A nanobody against a hexapeptide-repeat transferase

The only cysteine in the target, a hexapeptide-repeat transferase from Flavobacterium urumqiense, sat in a loop beside an aspartate. The site around it combined strands, loops and a helical stretch, and was rich in charged side chains. All structures and binding effects described here came from computation rather than experiment.

Target sequence: MVLDRLLFIIYGVELMSFSVNVKHLSMTHPGGVLLGGNGIYSEGRVVIMSGVKFGGKSPSDPLYKEKHQIQRVFELGDNVVIGTSSVVLGPITICDNVTIAAMSLVNKSITEPGIYAGIPAKKLSDKITYEWL

Starting nanobody sequence: QVQLVESGGGLVQAGGSLRLSCAASGLTFGISTMGWFRQAPGKEREFVAAIVDDDGTAYADSVKGRFTISRDNSKNTQYLQMNSLKPEDTAVYYCAAGRGYGLRRASRYDYWGQGTQVTVSS

The two are predicted to dock like this:
Amino acid sequence: MVLDRLLFIIYGVELMSFSVNVKHLSMTHPGGVLLGGNGIYSEGRVVIMSGVKFGGKSPSDPLYKEKHQIQRVFELGDNVVIGTSSVVLGPITICDNVTIAAMSLVNKSITEPGIYAGIPAKKLSDKITYEWL
Amino acid sequence: QVQLVESGGGLVQAGGSLRLSCAASGLTFGISTMGWFRQAPGKEREFVAAIVDDDGTAYADSVKGRFTISRDNSKNTQYLQMNSLKPEDTAVYYCAAGRGYGLRRASRYDYWGQGTQVTVSS
Repeated sequence: MVLDRLLFIIYGVELMSFSVNVKHLSMTHPGGVLLGGNGIYSEGRVVIMSGVKFGGKSPSDPLYKEKHQIQRVFELGDNVVIGTSSVVLGPITICDNVTIAAMSLVNKSITEPGIYAGIPAKKLSDKITYEWL
Repeated sequence: QVQLVESGGGLVQAGGSLRLSCAASGLTFGISTMGWFRQAPGKEREFVAAIVDDDGTAYADSVKGRFTISRDNSKNTQYLQMNSLKPEDTAVYYCAAGRGYGLRRASRYDYWGQGTQVTVSS
């Protein structure tokens, strides 16, 4: 609780640390990041860039309530990169080897590796890259 | 205690269809991913299909357009509809369940069924 508030004051990052369970989390430019929606889980490597927002689609959705209760609204694979100013609305799963370009809206699970962009995000290519890790 | 029981396997001629079922029991606590894997004799187990909580689906390239995964959460059962079957689809099919991402990686599934044999004759 105290450390979470210091992160907000110093870096402009809003999170509840008890709900963020990512084994290898990288935030090179953390300013403006919101890790909301109660539960980001990954056993892999995740890169969250500046201004990324995680949130819930609907508080009344039974699936959201169920995932919120177990702190698993966002389930992220290994080598997941979320580009600057993108919005991720859960509950969703993102599989391994996904790169989300800047300024994208992810509002559905991503079940195929590749590069995604847009509002809403759509697959642009099958390319798998590790360059941001 | 979680148990996964497959059914619906059997012998079918090429071009035919089968529907596999996987009934889950002993678990209600947020399994987010259900999947199917298969293993042919002398080959490594390979990914077939997966479905996640918001009904997003993934398929192996070799089965896209022919196989459809679905589920009925009220019965804790998932289904694999297999159409246009080919002799190379012959394998033991395993149902799997897990929490999270890594849909195509067997190591990410915590629970496994015993398998059901599918044989496609030419």

Residues are numbered sequentially along each chain, not by an antibody scheme. In the starting model, the nanobody's CDR3 loop placed L103 on that cysteine, C95, and Y101 across target Y41, E43 and E75 to G77. Its R105 and R108 paired with target D96 and E43. CDR2 reached target L63, K67, T93, S109 and T111. Each variant was compared with the baseline, the best design up to that point.

The variant V52T+G56I was predicted to destabilize the complex severely. In CDR2, V52 had rested against target T93, while G56 had grazed T111. The variant could not be placed reliably on the target. A more polar residue at 52 or crowding at 56 might have been responsible.

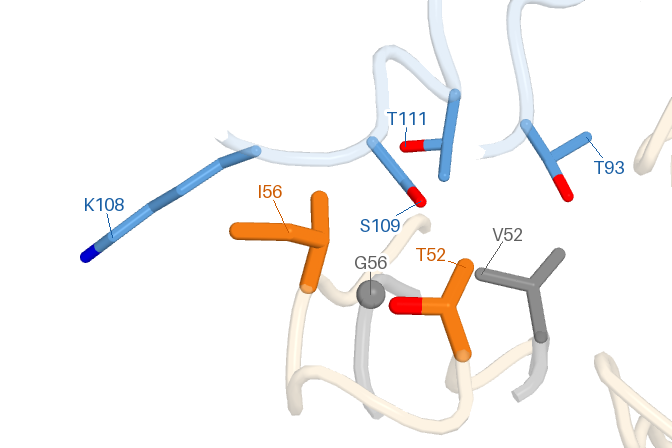
V52T+G56I near target T93, S109 and T111, with old side chains gray, new ones orange and target residues blue. Here and below, any dashes link polar atoms that lie close in one sampled model; the discussion ignores those that don't recur across predictions.

Y101E, in CDR3, outperformed the baseline in silico and was carried forward. The glutamate kept the tyrosine's contacts with target Y41, E75, L76 and G77 but gave up those with E43, including a hydrogen bond. Binder R108 settled against E43. The aromatic ring was evidently dispensable, although the contacts did not explain why an acid suited an already acidic patch.

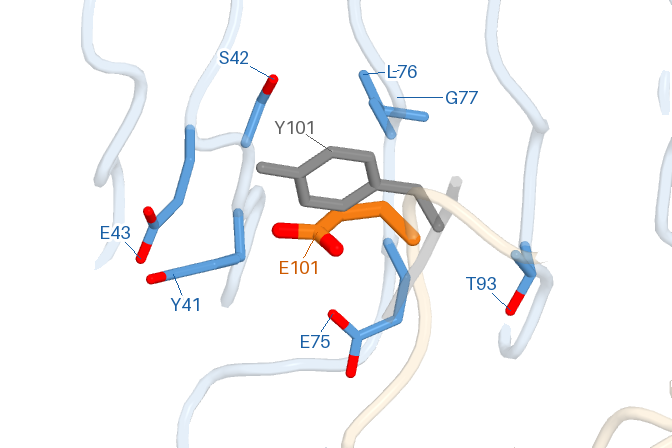
Y101E among target Y41, E43, E75, L76 and G77.

D54S+R108H underperformed in silico and was set aside. In CDR2, D54 had hydrogen-bonded to both the side chain and backbone of target S109, and serine kept only the side-chain bond. In CDR3, the shorter, mostly neutral histidine lost R108's salt bridge to target E43. Either loss could have outweighed a new hydrogen bond from binder S32 to target E75.

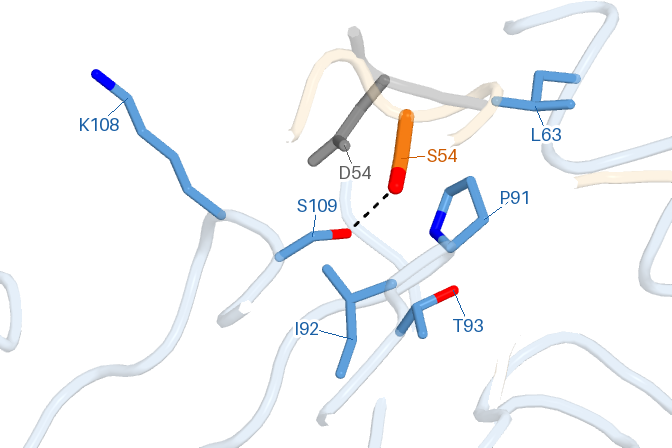
D54S near target L63, T93 and S109.

With F29Y+V52G, the prediction was a much less stable complex, and the baseline stood. F29 in CDR1 had leaned on E66 of the target helix, and V52 on T93. No dependable binding mode emerged. Removing the valine side chain may have left a gap, but the added hydroxyl at 29 could not be ruled out.

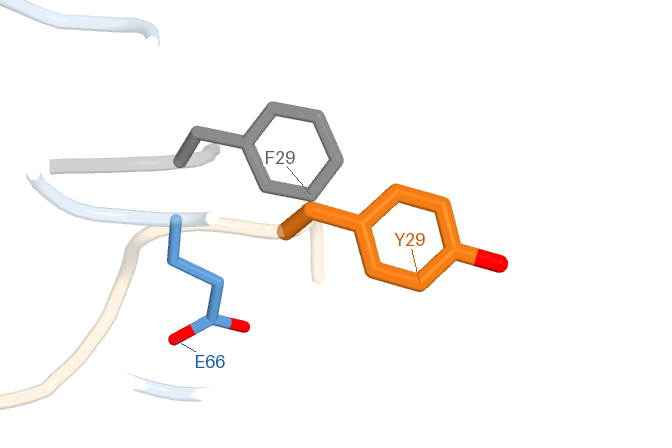
F29Y beside target E66.

The CDR3 pair G102R+L103I underperformed by a wide margin in silico. Where glycine had only brushed target G77 and D96, arginine formed a salt bridge with D96. Isoleucine, which branches nearer the backbone than leucine, kept target T111 but lost C95. CDR2 also shifted: D53 left target L63 for I92 and T93, and D54 lost its hydrogen bonds to S109. An attractive new charge pair was not enough to earn this variant a place.

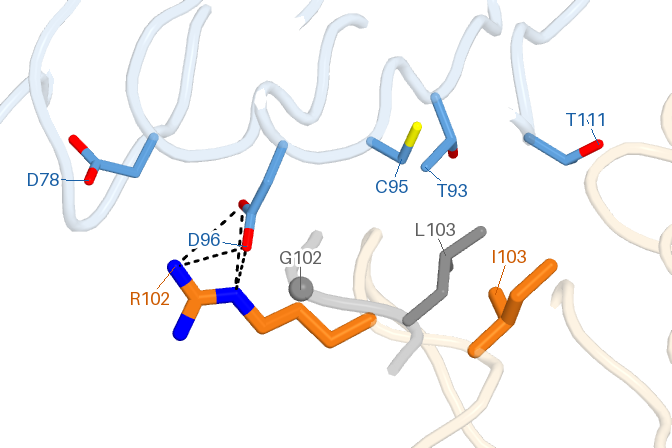
G102R+L103I near target C95, D96 and T111.

S32N+E101Y was predicted to destabilize the complex and was not kept. S32 in CDR1 had lain at the edge of target K67 and E75, whereas asparagine held no steady contact. The restored tyrosine touched target Y41, E75 and L76 but missed G77, and binder D53 came near the like-charged E75. This agreed with the earlier preference for glutamate at 101, though S32N may have contributed.

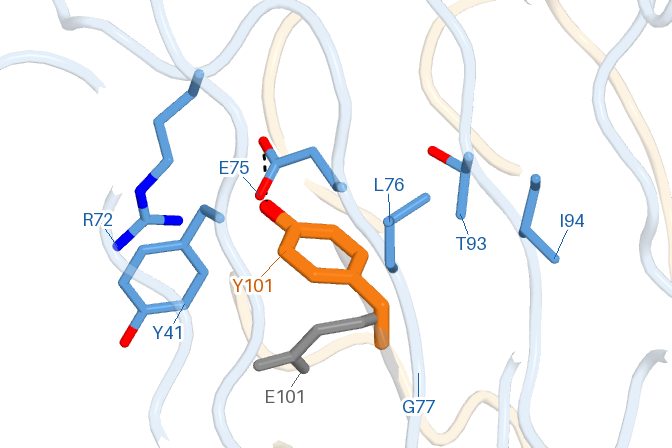
E101Y among target Y41, E75, L76 and G77.

For A58L+R99P, the predicted destabilization was large, and no credible pose was found. A58 in CDR2 had sat against target T111, and R99 in CDR3 had hydrogen-bonded through its backbone to target R72. Leucine may have been too bulky, while proline, which lacks an amide hydrogen and restricts the backbone, may have distorted CDR3.

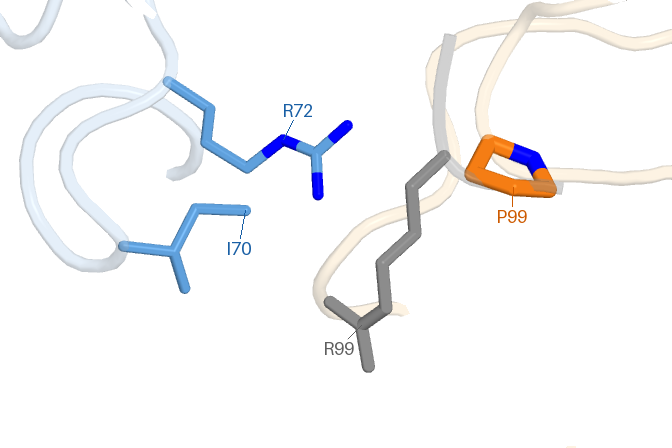
R99P near target I70 and R72.

R104I, a single CDR3 mutation, underperformed the baseline in silico. The arginine had donated a hydrogen bond to the backbone of target T111 and formed a salt bridge with E112. Isoleucine could do neither and found no lasting partner. This loop of the target appeared to call for a long, positively charged hydrogen-bond donor.

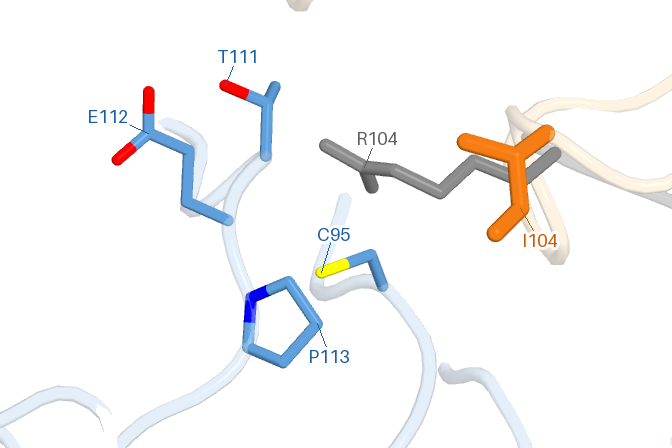
R104I near target T111, E112 and P113.

R104G was predicted to destabilize the complex strongly, so arginine stayed. The same bonds to target T111 and E112 disappeared, and binder R108 no longer lay against target E43, although V52 gained contact with T111. Glycine's flexibility may have loosened CDR3, adding to the cost of the missing charge.

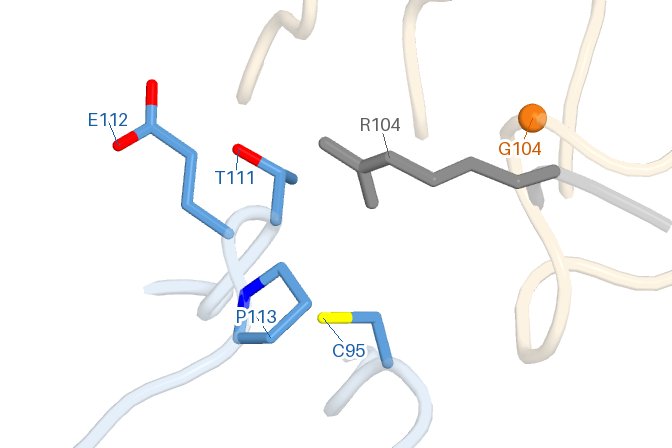
R104G near target T111, E112 and P113.

F29H+R99K was predicted to stabilize the complex and became the baseline. Histidine only skimmed target E66, Q69 and I70, where phenylalanine had pressed on E66. Lysine laid its flexible chain against target I70 and R72, despite the nearby like charge, and its backbone bonded to K67 instead of R72. Binder G30 also gained a backbone hydrogen bond to K67, while D53 lost its salt bridge there and E101 shifted from target E75 and L76 toward E43. A better fit along the helix plausibly paid for those losses, but neither mutation was tested alone.

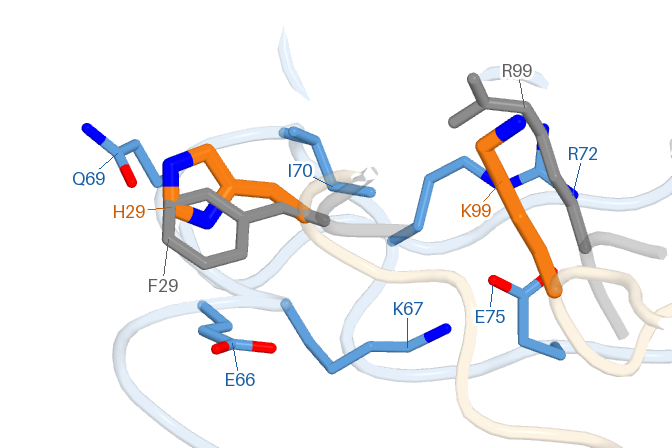
F29H+R99K beside target E66, K67, Q69, I70 and R72.

In silico, D54N+R105T fell far below the new baseline. Both mutations removed a charge. Asparagine at 54 lost the hydrogen bonds to target S109 and merely grazed L63, and the short threonine in CDR3 could not replace R105's salt bridge to target D96. Binder D53 recovered its pairing with K67, but G30 lost its bond to that lysine.

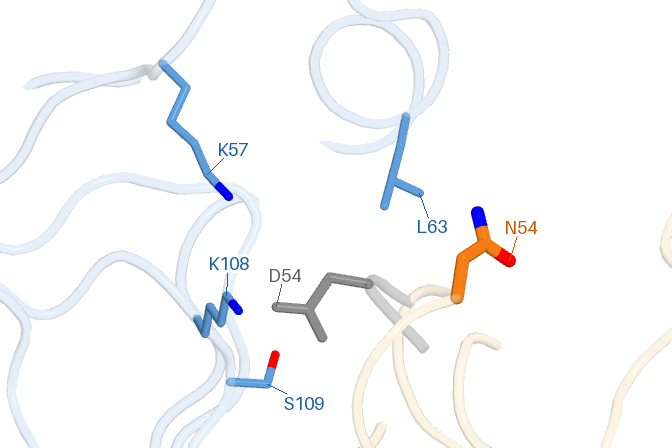
D54N near target L63, K108 and S109.

E101N+G102N also underperformed heavily in silico and was dropped. E101 had contacted target Y41 and E43, including the E43 backbone, whereas asparagine bonded to the backbones of L76 and I94. N102 made only a glancing contact with target D96. Binder G30 and D54 lost hydrogen bonds to K67 and the S109 backbone, suggesting that changes in CDR3 had disturbed the other loops.

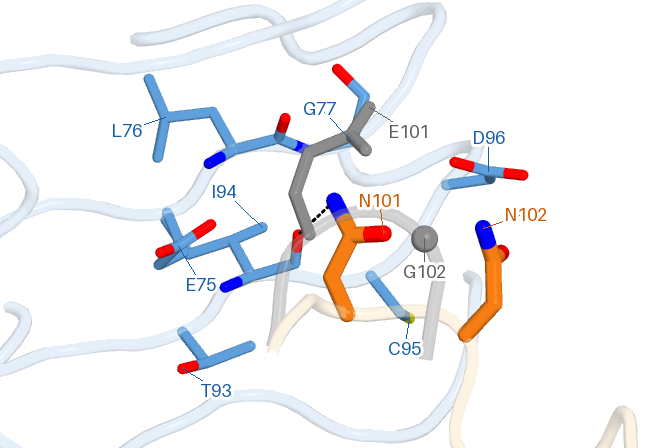
E101N+G102N near target L76, G77, I94 and D96.

L103F+R105K outperformed the baseline in silico and replaced it. Leucine had by then touched only target C95, while the broader phenylalanine ring spanned T93, C95 and T111. Lysine preserved the salt bridge to D96. Binder D53 gained hydrogen bonds to target T93, and S32 met L63. Fuller coverage of the cysteine and its neighboring threonines was a likely reason, although the two mutations were not separated.

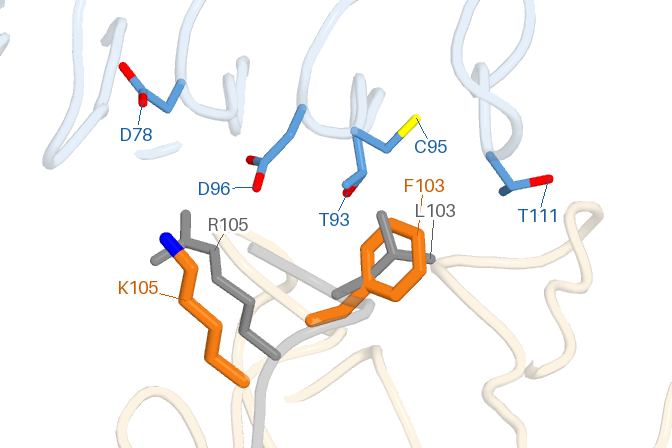
L103F+R105K near target T93, C95, D96 and T111.

On its own, G100L was predicted to destabilize the complex greatly. This CDR3 glycine had lain just within reach of target E75 and T93, and with leucine there the nanobody had no trustworthy pose. There was probably too little room, or the loop needed a backbone shape that glycine adopts most easily.

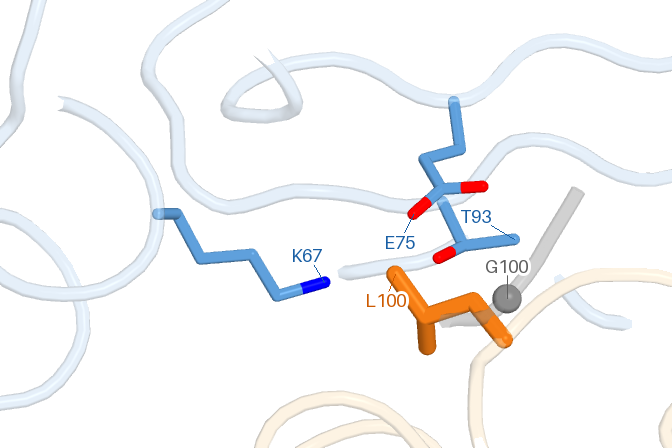
G100L near target K67, E75 and T93.

S32T left the predicted stability essentially unchanged, and serine was retained. Both small hydroxyl side chains rested on target L63, so the extra methyl group seemed to be tolerated without adding anything useful.

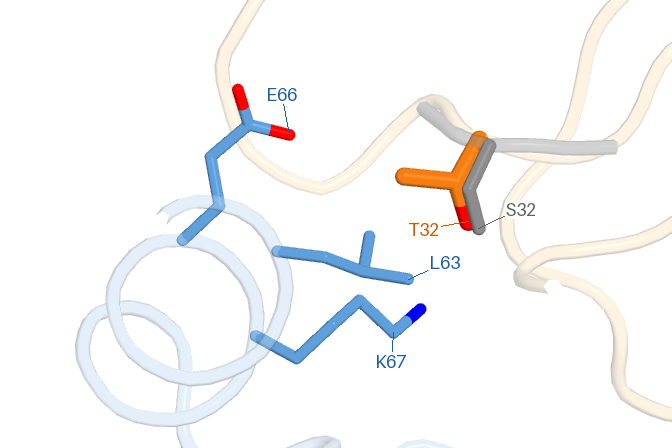
S32T beside target L63, E66 and K67.

D55P+E101N underperformed in silico. Neither residue at CDR2 position 55 held a steady target contact. Asparagine at 101 stayed against target Y41 and E75 but lost S42 and E43, and bonded to the L76 backbone instead. The bonds from binder D53 to target T93 and from K105 to D96 vanished too. The shorter side chain may have repositioned CDR3, though proline could also have reshaped CDR2.

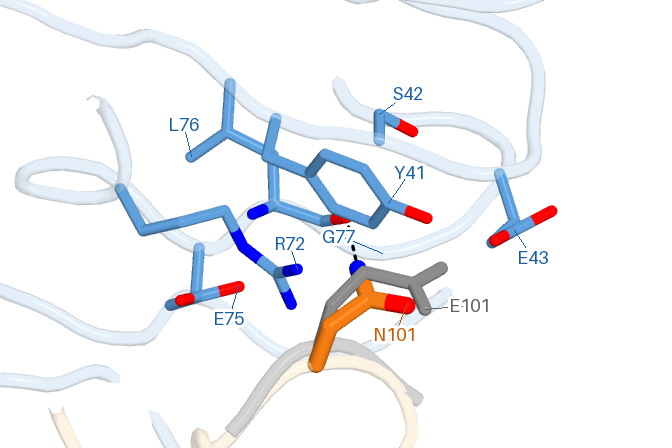
E101N among target Y41, S42, E43, E75 and L76.

Y59F+R108H was predicted to be far less stable in complex than the baseline, and it yielded no reliable pose. Y59 in CDR2 had only brushed target E112, while R108 had formed a salt bridge with E43. Both variants containing R108H fared poorly, which pointed toward that charge pair, but each also carried another mutation.

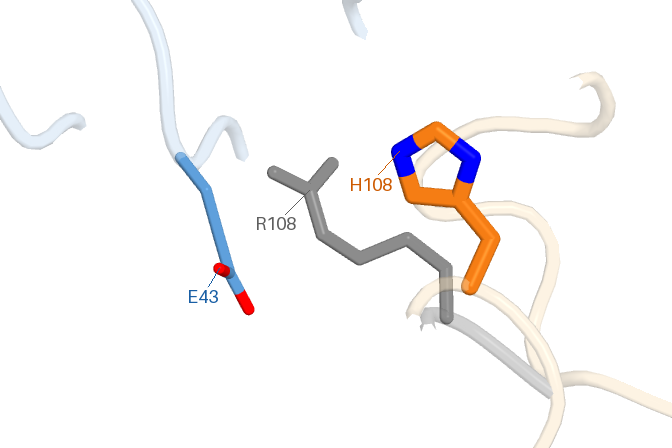
R108H near target E43, with the variant laid onto the earlier design's pose.

The best design overall carried F29H+R99K+Y101E+L103F+R105K. It far outperformed the starting nanobody in silico, and its interface was modelled with confidence.

Final nanobody sequence: QVQLVESGGGLVQAGGSLRLSCAASGLTHGISTMGWFRQAPGKEREFVAAIVDDDGTAYADSVKGRFTISRDNSKNTQYLQMNSLKPEDTAVYYCAAGKGEGFRKASRYDYWGQGTQVTVSS

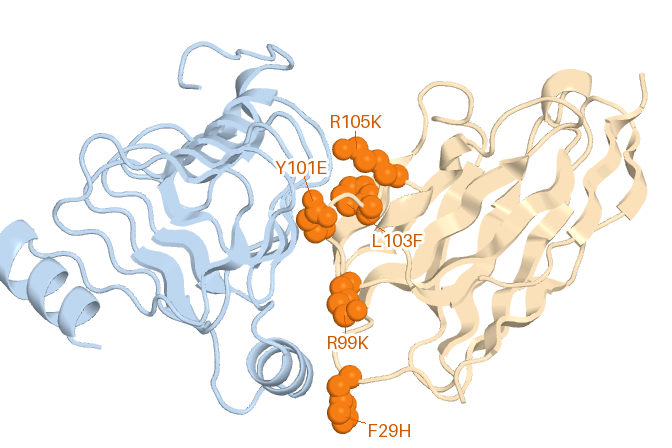
The final complex, with the target pale blue, the nanobody pale orange and side chains that differ from the start as orange spheres.

The predictions favored a binder that covered target T93, C95 and T111 with a broad hydrophobic side chain, here F103, and met the surrounding acids with long cations: R104 for E112, K105 for D96 and R108 for E43. Of these, R104 had the most direct support. Binder position 101 did best as glutamate, against target Y41 to E43 and E75. Along the target helix, the favored design used H29, a small hydroxyl residue at 32, and backbone hydrogen bonds to K67 from G30 and K99. CDR2 supplied hydrogen bonds from D53 to target T93 and S109 and from the T57 backbone to T111, with framework K64 pairing with target E112.

The predictions most clearly disfavored leucine at binder position 100 and removal of the arginine at 104. Paired mutations also argued, less directly, against enlarging G56, A58 or G102, replacing V52 or D54, putting proline at 99, or giving up the positive charge at 105 or 108.